# Nanobody variants against a Legionella DUF4332 domain-containing protein

Target, a DUF4332 domain-containing protein from Legionella: MYKLSQLESIGVKFRELLQKAGIEDQEQLLAACSQRSGRQALAKETGINPKLILKWTQQADLARINGIGEEYAELLEFSGVDSVQTLAQFTPEKLFQTMLQVNEQANLVRAMPSMTKIESWIEQAQTLPSMLE

Starting binder, a 122-residue nanobody (VHH): QVQLQESGGGLVQPGGSLRLSCAASGFTSSMLVLSWVRQAPGEGREWVSSITDKSGKKYYDDSVKGRFTIARDNVKNTLYLLMDSLKSDDTAVYYCTTNVPPPGTRRFDDVWGQGTQVTVSS

Backbone model:
């Protein structure tokens, strides 16, 4: 169980709004927002932009993967990895090459993750149930 | 359209050296990442090395670091892999390839060469 404060992009005001709507951790966020209809309902209840809710839900989904770390989250997003299901579909070499292309253009990290880390992330993603739609 | 063709593979003794070449044609982007990937019989593909076009940064898998050198000749549009201190575990078909850019932007197709066989045996 992970606290909402473990997501960099959720500010204090937004966390309070989510808590009032019954969402106190990343597992509850995923459960409520795994489908578009749930995200739209939460957006209506809280007044939060549904695009922000989707972004946070995607981050919460990927947080199920141990070892990604905050420094790689933006690089993965820009590489087209927005969920555990999407991550599971990459081969290690394809993910590394895609991330390297993105980082060459955008300079999001100072050092690329090792292939061992990338293999671990994909293996975890392949064993976890798909949740986000 | 981008086309890649590898050459320079062969049979070599352990401890030996080989230089692979990859002739590239048909691409115009300066943002390419060029890579070597290898595949041994019955195994998945294993990333070996990459070089970036713009910054010229070189990346190596830990298993080849210190033994392999990637290089690019932008005038000839040729990618090289200099392989020293070859081991039996380096036996594989070696491919050069270029990356697919991230979603929502212009993209290159994922392009692979035909491969060149490297065999390290006594």
């Amino acid at each position: 169980m992970y606290k909402l404060s473990q997501l960099e992009s959720i500010g204090v005001k937004f966390r309070e709004l989510l808590q009032k709507a019954g969402i106190e951790d990343q597992e509850q966020l995923l459960a409520a927002c795994s489908q578009r209809s749930g995200r739209q309902a939460l957006a209506k209840e809280t007044g939060i932009n549904p695009k922000l809710i989707l972004k946070w839900t995607q981050q919460a989904d990927l947080a199920r993967i141990n070892g990604i770390g905050e420094e790689y989250a933006e690089l993965l997003e820009f590489s087209g990895v927005d969920s555990v299901q999407t991550l599971a579909q990459f081969t290690p070499e394809k993910l590394f090459q895609t991330m390297l292309q993105v980082n060459e253009q955008a300079n999001l990290v100072r050092a690329m993750p090792s292939m061992t880390k990338i293999e671990s992330w994909i293996e975890q993603a392949q064993t976890l149930p798909s949740m986000l739609e | 359209q981008v086309q890649l063709q590898e050459s320079g593979g062969g049979l070599v003794q352990p401890g030996g050296s080989l230089r692979l070449s990859c002739a590239a044609s048909g691409f115009t982007s300066s943002m390419l990442v060029l890579s070597w990937v290898r595949q041994a019989p019955g195994e998945g593909r294993e990333w070996v090395s990459s070089i970036t076009d713009k910054s010229g940064k070189k990346y190596y898998d830990d298993s080849v670091k210190g033994r392999f050198t990637i290089a690019r000749d932008n005038v000839k549009n040729t990618l090289y892999l200099l392989m020293d201190s070859l081991k039996s575990d380096d036996t594989a078909v070696y491919y050069c390839t270029t990356n697919v850019p991230p979603p929502g932007t212009r993209r290159f197709d994922d392009v692979w060469g035909q491969g060149t066989q490297v065999t390290v045996s006594s």

The site is mostly helical. Its main stretch on the target runs from E93 to Q105 and mixes nonpolar side chains (F96, L100, V102) with polar ones (Q97, T98, Q101, Q105) and charged ones (E93, K94, E104). Target E77, F78, S79, G80, M112 and M115 complete the surface.

All structures and binding effects described here are computed predictions, not experimental measurements. Residues are numbered sequentially along each chain, with no antibody numbering scheme. Each trial makes one swap in the baseline, the best binder so far. The first baseline is the starting design, which has no reliable modelled position on the target.

Trial 1. Computationally, the binder carrying T52D in CDR2 binds less favorably than the baseline. The swap replaces a small neutral side chain with a negatively charged one. Neither version settles reliably on the target, so there are no contacts to explain the loss. The binder keeps T52.

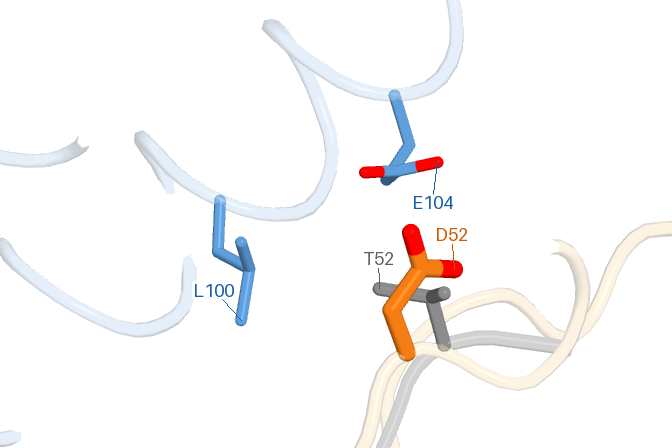
Binder swap T52D, with the old side chain in gray, the new one in orange, and target L100 and E104 in blue. Throughout, dashed lines are the polar contacts of just the one model drawn; the text follows the consensus of the predictions, so the two can differ.

Trial 2. For Y59F in CDR2, the predicted effect is unfavorable for binding. Phenylalanine keeps the aromatic ring and drops the hydroxyl. That hydroxyl may be useful, but with the binder's placement uncertain before and after, no partner can be assigned to it. Y59 stays.

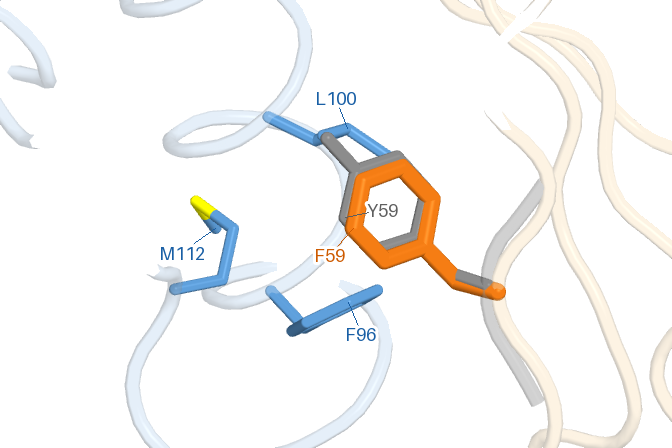
Binder swap Y59F with target F96, L100 and M112.

Trial 3. The T52W swap seems to hurt predicted binding. A bulky indole replaces the CDR2 threonine, and the complex remains too uncertain for its contacts to be read. Both an acid and a large aromatic fare worse here, which may mean that the position suits a small neutral residue. The starting design remains the baseline.

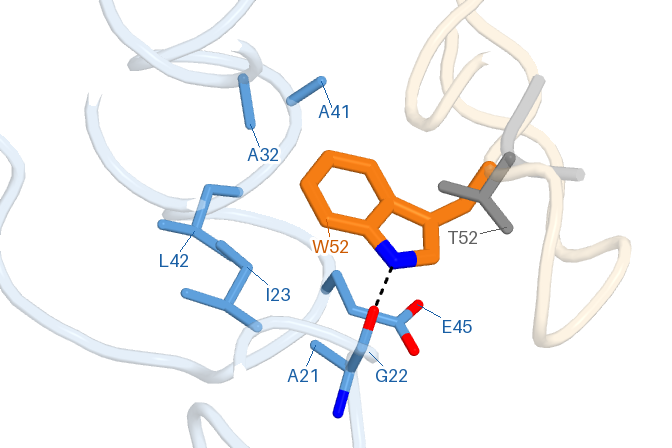
Binder swap T52W, with the old binder laid onto the new pose, near target residues including A21, I23, L42 and E45.

Trial 4. It would seem that D53L in CDR2 leaves predicted affinity for the target much higher. The binder now takes a well-defined position, although its L53 only grazes target E104. So slight a contact is unlikely to explain so large a gain. A plausible reading is that removing the aspartate spares CDR2 a repulsion from that glutamate, or that leucine favors a better loop shape. D53L is carried forward.

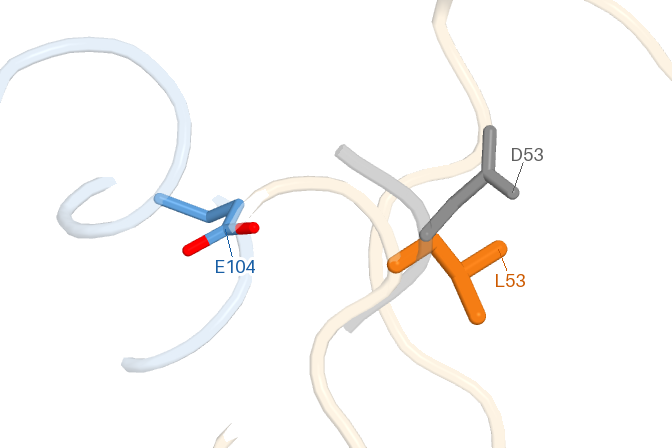
Binder swap D53L with target E104.

Trial 5. Once N99D is introduced in CDR3, the nanobody is predicted to become a much weaker binder. In the baseline, binder N99 hydrogen-bonds to target T98, whereas with aspartate the binder has no dependable placement. The two side chains are nearly the same size, so the likely cause is the new charge, which is costly to bury, or the loss of the amide as a hydrogen-bond donor. The swap is dropped.

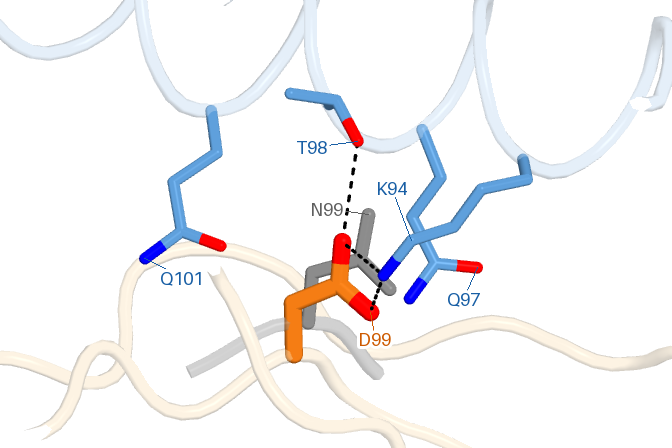
Binder swap N99D with target K94, Q97, T98 and Q101.

Trial 6. Computationally, the binder carrying L32N in CDR1 binds far less favorably than the baseline. L32 lies against target Q101, E104 and Q105, and its backbone hydrogen-bonds to Q101. Asparagine keeps that bond but loses the packing against Q105, while binder N99 gains a backbone hydrogen bond to target Q101. Leucine probably covers the methylene groups of these long polar side chains better than an amide can. L32 stays.

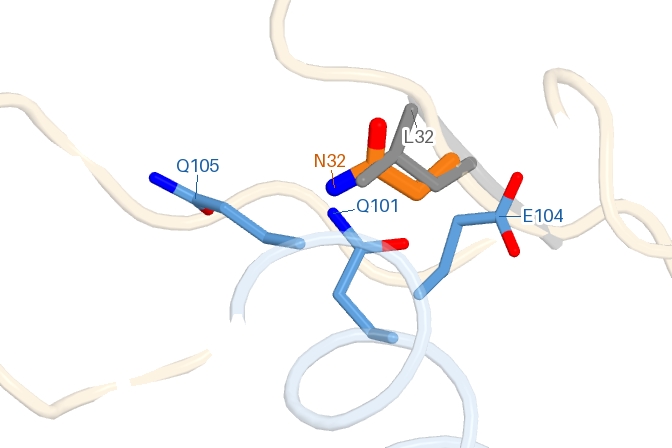
Binder swap L32N with target Q101, E104 and Q105.

Trial 7. For G56R in CDR2, the predicted effect is neutral for binding. Glycine makes only glancing contact with target E104, and the same is true of arginine. Although the charges are complementary, no salt bridge forms, which suggests that the added side chain lies mostly outside the interface. The baseline keeps G56.

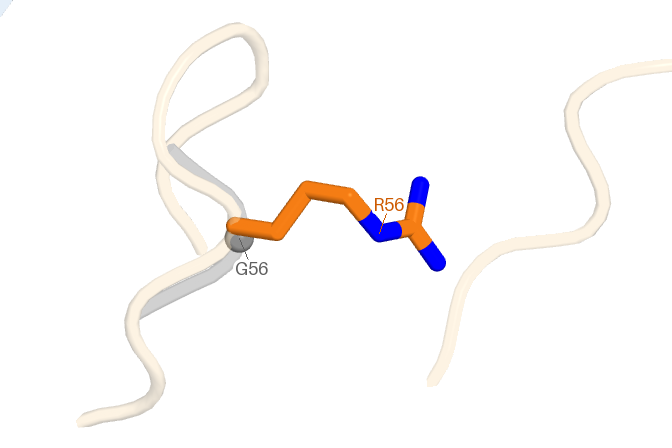
Binder swap G56R, with no target residue close enough to be drawn.

Trial 8. The K54V swap in CDR2 seems to do next to nothing to predicted binding. Lysine and valine both rest against target E104 and hydrogen-bond to it through their backbone. A main-chain bond can survive a change of side chain, and the lysine's positive charge apparently adds little. K54 is retained.

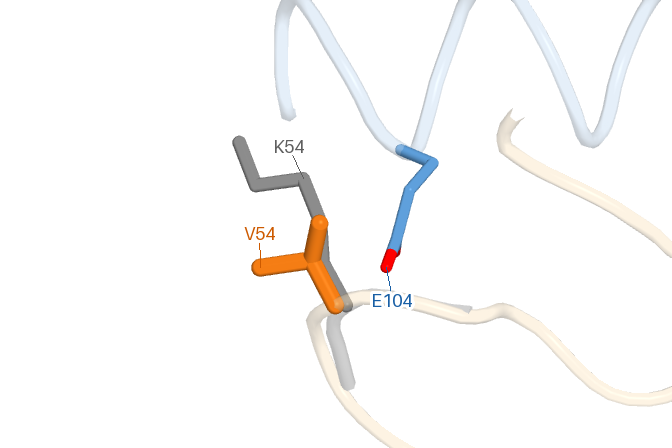
Binder swap K54V with target E104.

Trial 9. It would seem that T98S in the binder's CDR3 leaves predicted affinity about where it was. Neither threonine nor serine has a persistent contact with the target here, so removing a methyl group presumably costs the interface little. The baseline is unchanged.

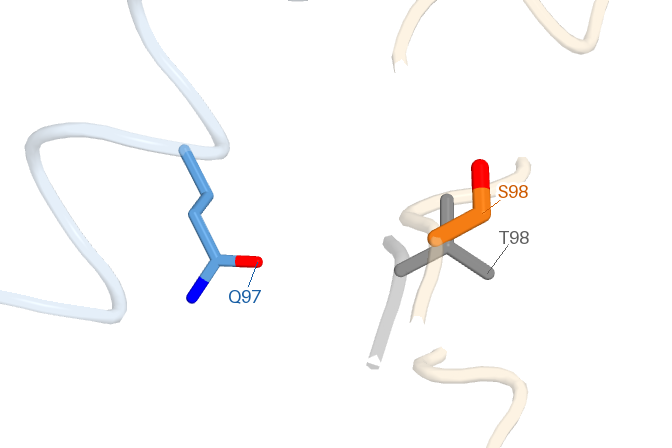
Binder swap T98S with target Q97.

Trial 10. Once L32S is introduced in CDR1, the modelled binding becomes much weaker. Serine still touches target Q101 and E104 and trades the packing against Q105 for a hydrogen bond. The backbone bond to Q101 disappears, however, and binder K54 no longer packs against target E104. Taken with L32N, this suggests that a smaller polar residue cannot replace leucine's nonpolar bulk, even when it finds a hydrogen-bond partner. L32 stays.

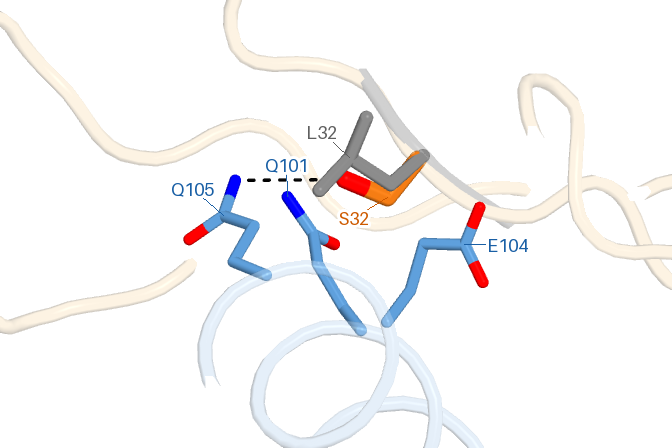
Binder swap L32S with target Q101, E104 and Q105.

Trial 11. Computationally, the binder carrying P102V in CDR3 binds more favorably than the baseline. Neither residue is in lasting contact with the target, but binder N99 gains a backbone hydrogen bond to target Q101. Removing proline's ring may let the loop settle into a better shape. The same bond appears with the unfavorable L32N, so it does not guarantee a gain on its own. P102V joins D53L in the baseline.

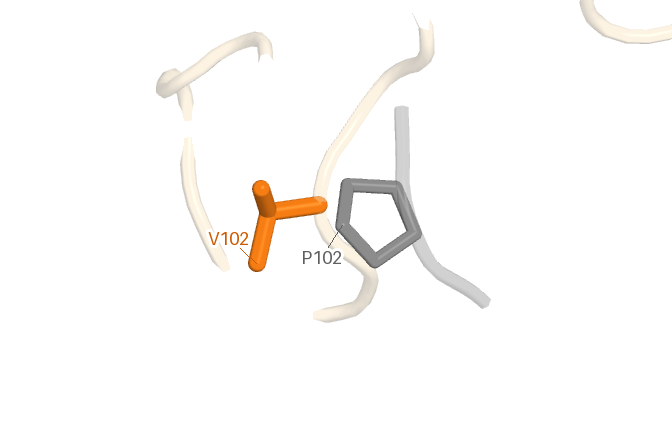
Binder swap P102V, with no target residue near enough to be shown.

Trial 12. For N99V in CDR3, the predicted effect is favorable for binding. The asparagine's hydrogen bonds to target T98 and Q101 give way to valine packing against target Q97 and Q101. Binder T97 gains a hydrogen bond to target Q97, and binder W112 comes to rest on target E93. In exchange, binder T52 loses its packing against target L100, and binder D110 loses its salt bridge to target K94. With N99D in view, the position appears to prefer a compact nonpolar group to an amide, and an amide to an acid, as a partly buried site would. N99V is carried forward.

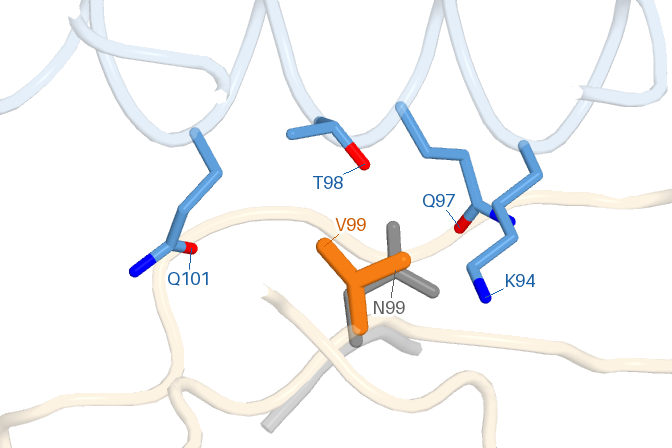
Binder swap N99V with target K94, Q97, T98 and Q101.

Trial 13. The binder's T98S swap, now made alongside its V99 and V102, again seems to make no real difference to predicted binding. Threonine only brushes target Q97, while serine forms a backbone hydrogen bond to it. The added bond brings no evident benefit, and the binder keeps T98.

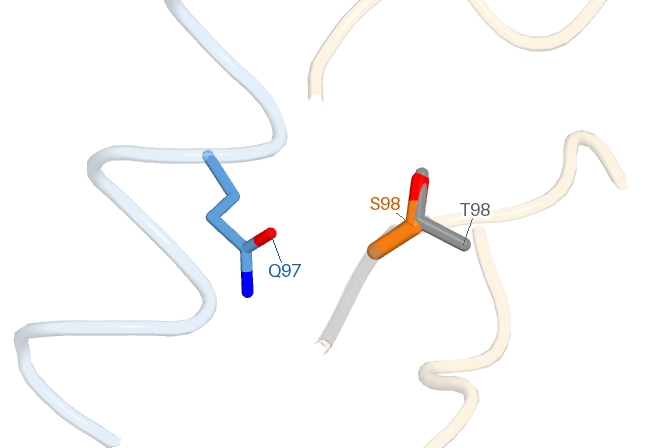
Binder swap T98S in the V99 and V102 background, with target Q97.

Trial 14. It would seem that Y59D in CDR2 leaves predicted affinity much lower. The tyrosine lies on a nonpolar patch formed by target F96, L100 and M112. With aspartate, the binder adopts a different pose, in which D59 sits near the like charge of target E119. Losing the ring's cover of that patch probably destabilizes the original arrangement, and the new one may add repulsion. Y59 stays.

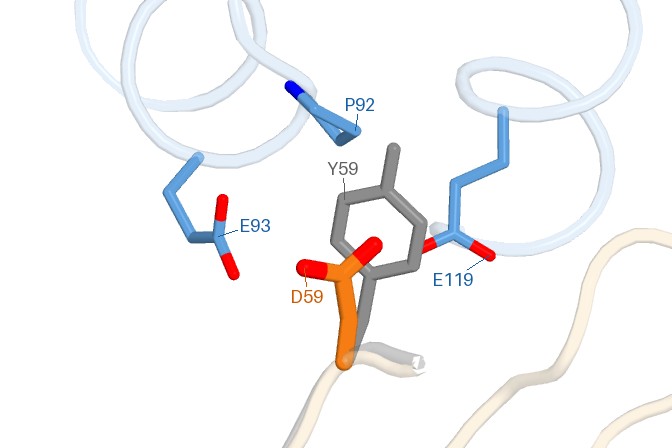
Binder swap Y59D, with the old binder laid onto the new pose, beside target P92, E93 and E119.

Trial 15. Once S55R is introduced in CDR2, the nanobody is predicted to bind neither more tightly nor more weakly. Serine already hydrogen-bonds to target E104 through both backbone and side chain. Arginine keeps the backbone bond, forms a salt bridge with E104, bonds to that residue's main chain, and lies against target E104 and N107. Binder T52 also gains a hydrogen bond to target E104. The cost of desolvating and ordering a long charged side chain may cancel these additions. S55 is retained.

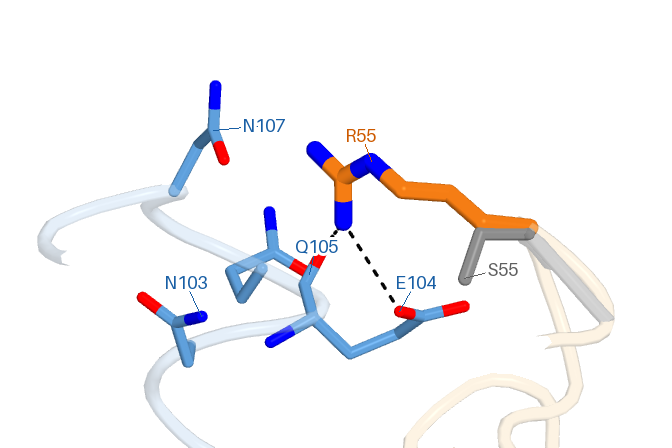
Binder swap S55R with target N103, E104, Q105 and N107.

Trial 16. Computationally, the binder carrying S50F in CDR2 binds far less favorably than the baseline. Serine scarcely reaches target F96 and L100, whereas phenylalanine presses against both and against Q97. Binder V33 and T52 gain packing with target Q97 and L100 respectively, and binder D110 regains its salt bridge to target K94. However, binder S35, V37 and W47 lose their respective packing with target Q97, E93 and F96. The ring likely acts as a wedge that lifts the framework face off the helix. S50 stays.

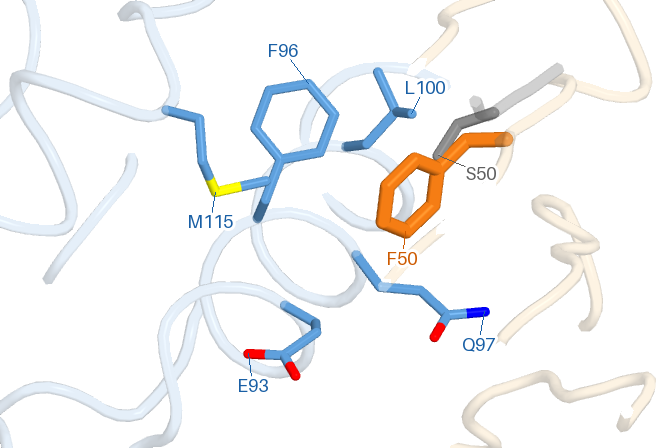
Binder swap S50F with target E93, F96, Q97, L100 and M115.

Trial 17. The R106N swap in CDR3 seems to have little effect on predicted binding. Arginine lies against target E77 and F78 and forms a salt bridge with E77. The shorter asparagine only skims target E77, F78, S79 and G80. The salt bridge thus appears dispensable, perhaps because water competes for both charges. The baseline keeps R106.

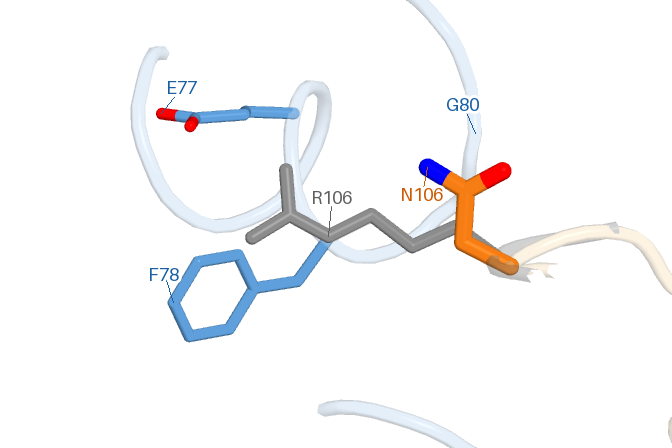
Binder swap R106N with target E77, F78 and G80.

Trial 18. Judged by the prediction, R106Y also does little either way. Tyrosine preserves the packing against target E77 and F78 but cannot form the salt bridge. Charged, small polar and aromatic side chains all fare alike here, which suggests that this contact contributes little overall. The swap is not carried forward.

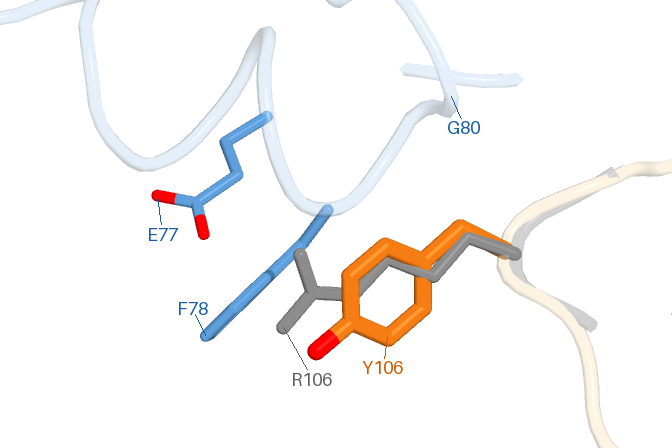
Binder swap R106Y with target E77, F78 and G80.

The best design overall is the baseline from trial 12, which carries D53L, P102V and N99V. It ranks far above the start in predicted binding, and its interface is modelled with confidence.

Final binder: QVQLQESGGGLVQPGGSLRLSCAASGFTSSMLVLSWVRQAPGEGREWVSSITLKSGKKYYDDSVKGRFTIARDNVKNTLYLLMDSLKSDDTAVYYCTTVVPVPGTRRFDDVWGQGTQVTVSS

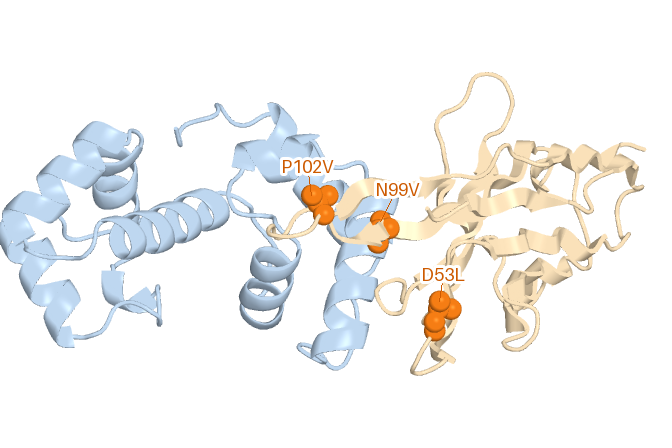
The whole final complex, with the target in pale blue, the binder in pale orange, and the side chains that differ from the start (L53, V99 and V102) as orange spheres.

The predictions favor a binder that covers the target helix from E93 to Q105 with well-fitted nonpolar side chains. Binder L32 lies across target Q101, E104 and Q105, the compact binder V99 meets target Q97 and Q101, and the aromatic binder Y59 covers target F96, L100 and M112. Binder V33, F108 and the framework residues V37, W47 and W112 extend the packing, though no trial tests them. Hydrogen bonds run from binder S35 and T97 to target Q97, and from binder S55 and the backbone of K54 to target E104. With little or no direct contact, leucine is favored over aspartate at binder position 53 and valine over proline at 102, and a small residue is favored at 50.

The predictions disfavor aspartate at binder positions 52, 53, 59 and 99, small polar residues at 32, and bulky aromatics at 50 and 52, although the evidence at 52 comes from complexes of uncertain geometry. Binder positions 54, 55, 56, 98 and 106 tolerate the swaps tried without gaining from them. On this surface, modelled binding appears to depend more on close nonpolar fit and on avoiding misplaced negative charge than on extra salt bridges or hydrogen bonds.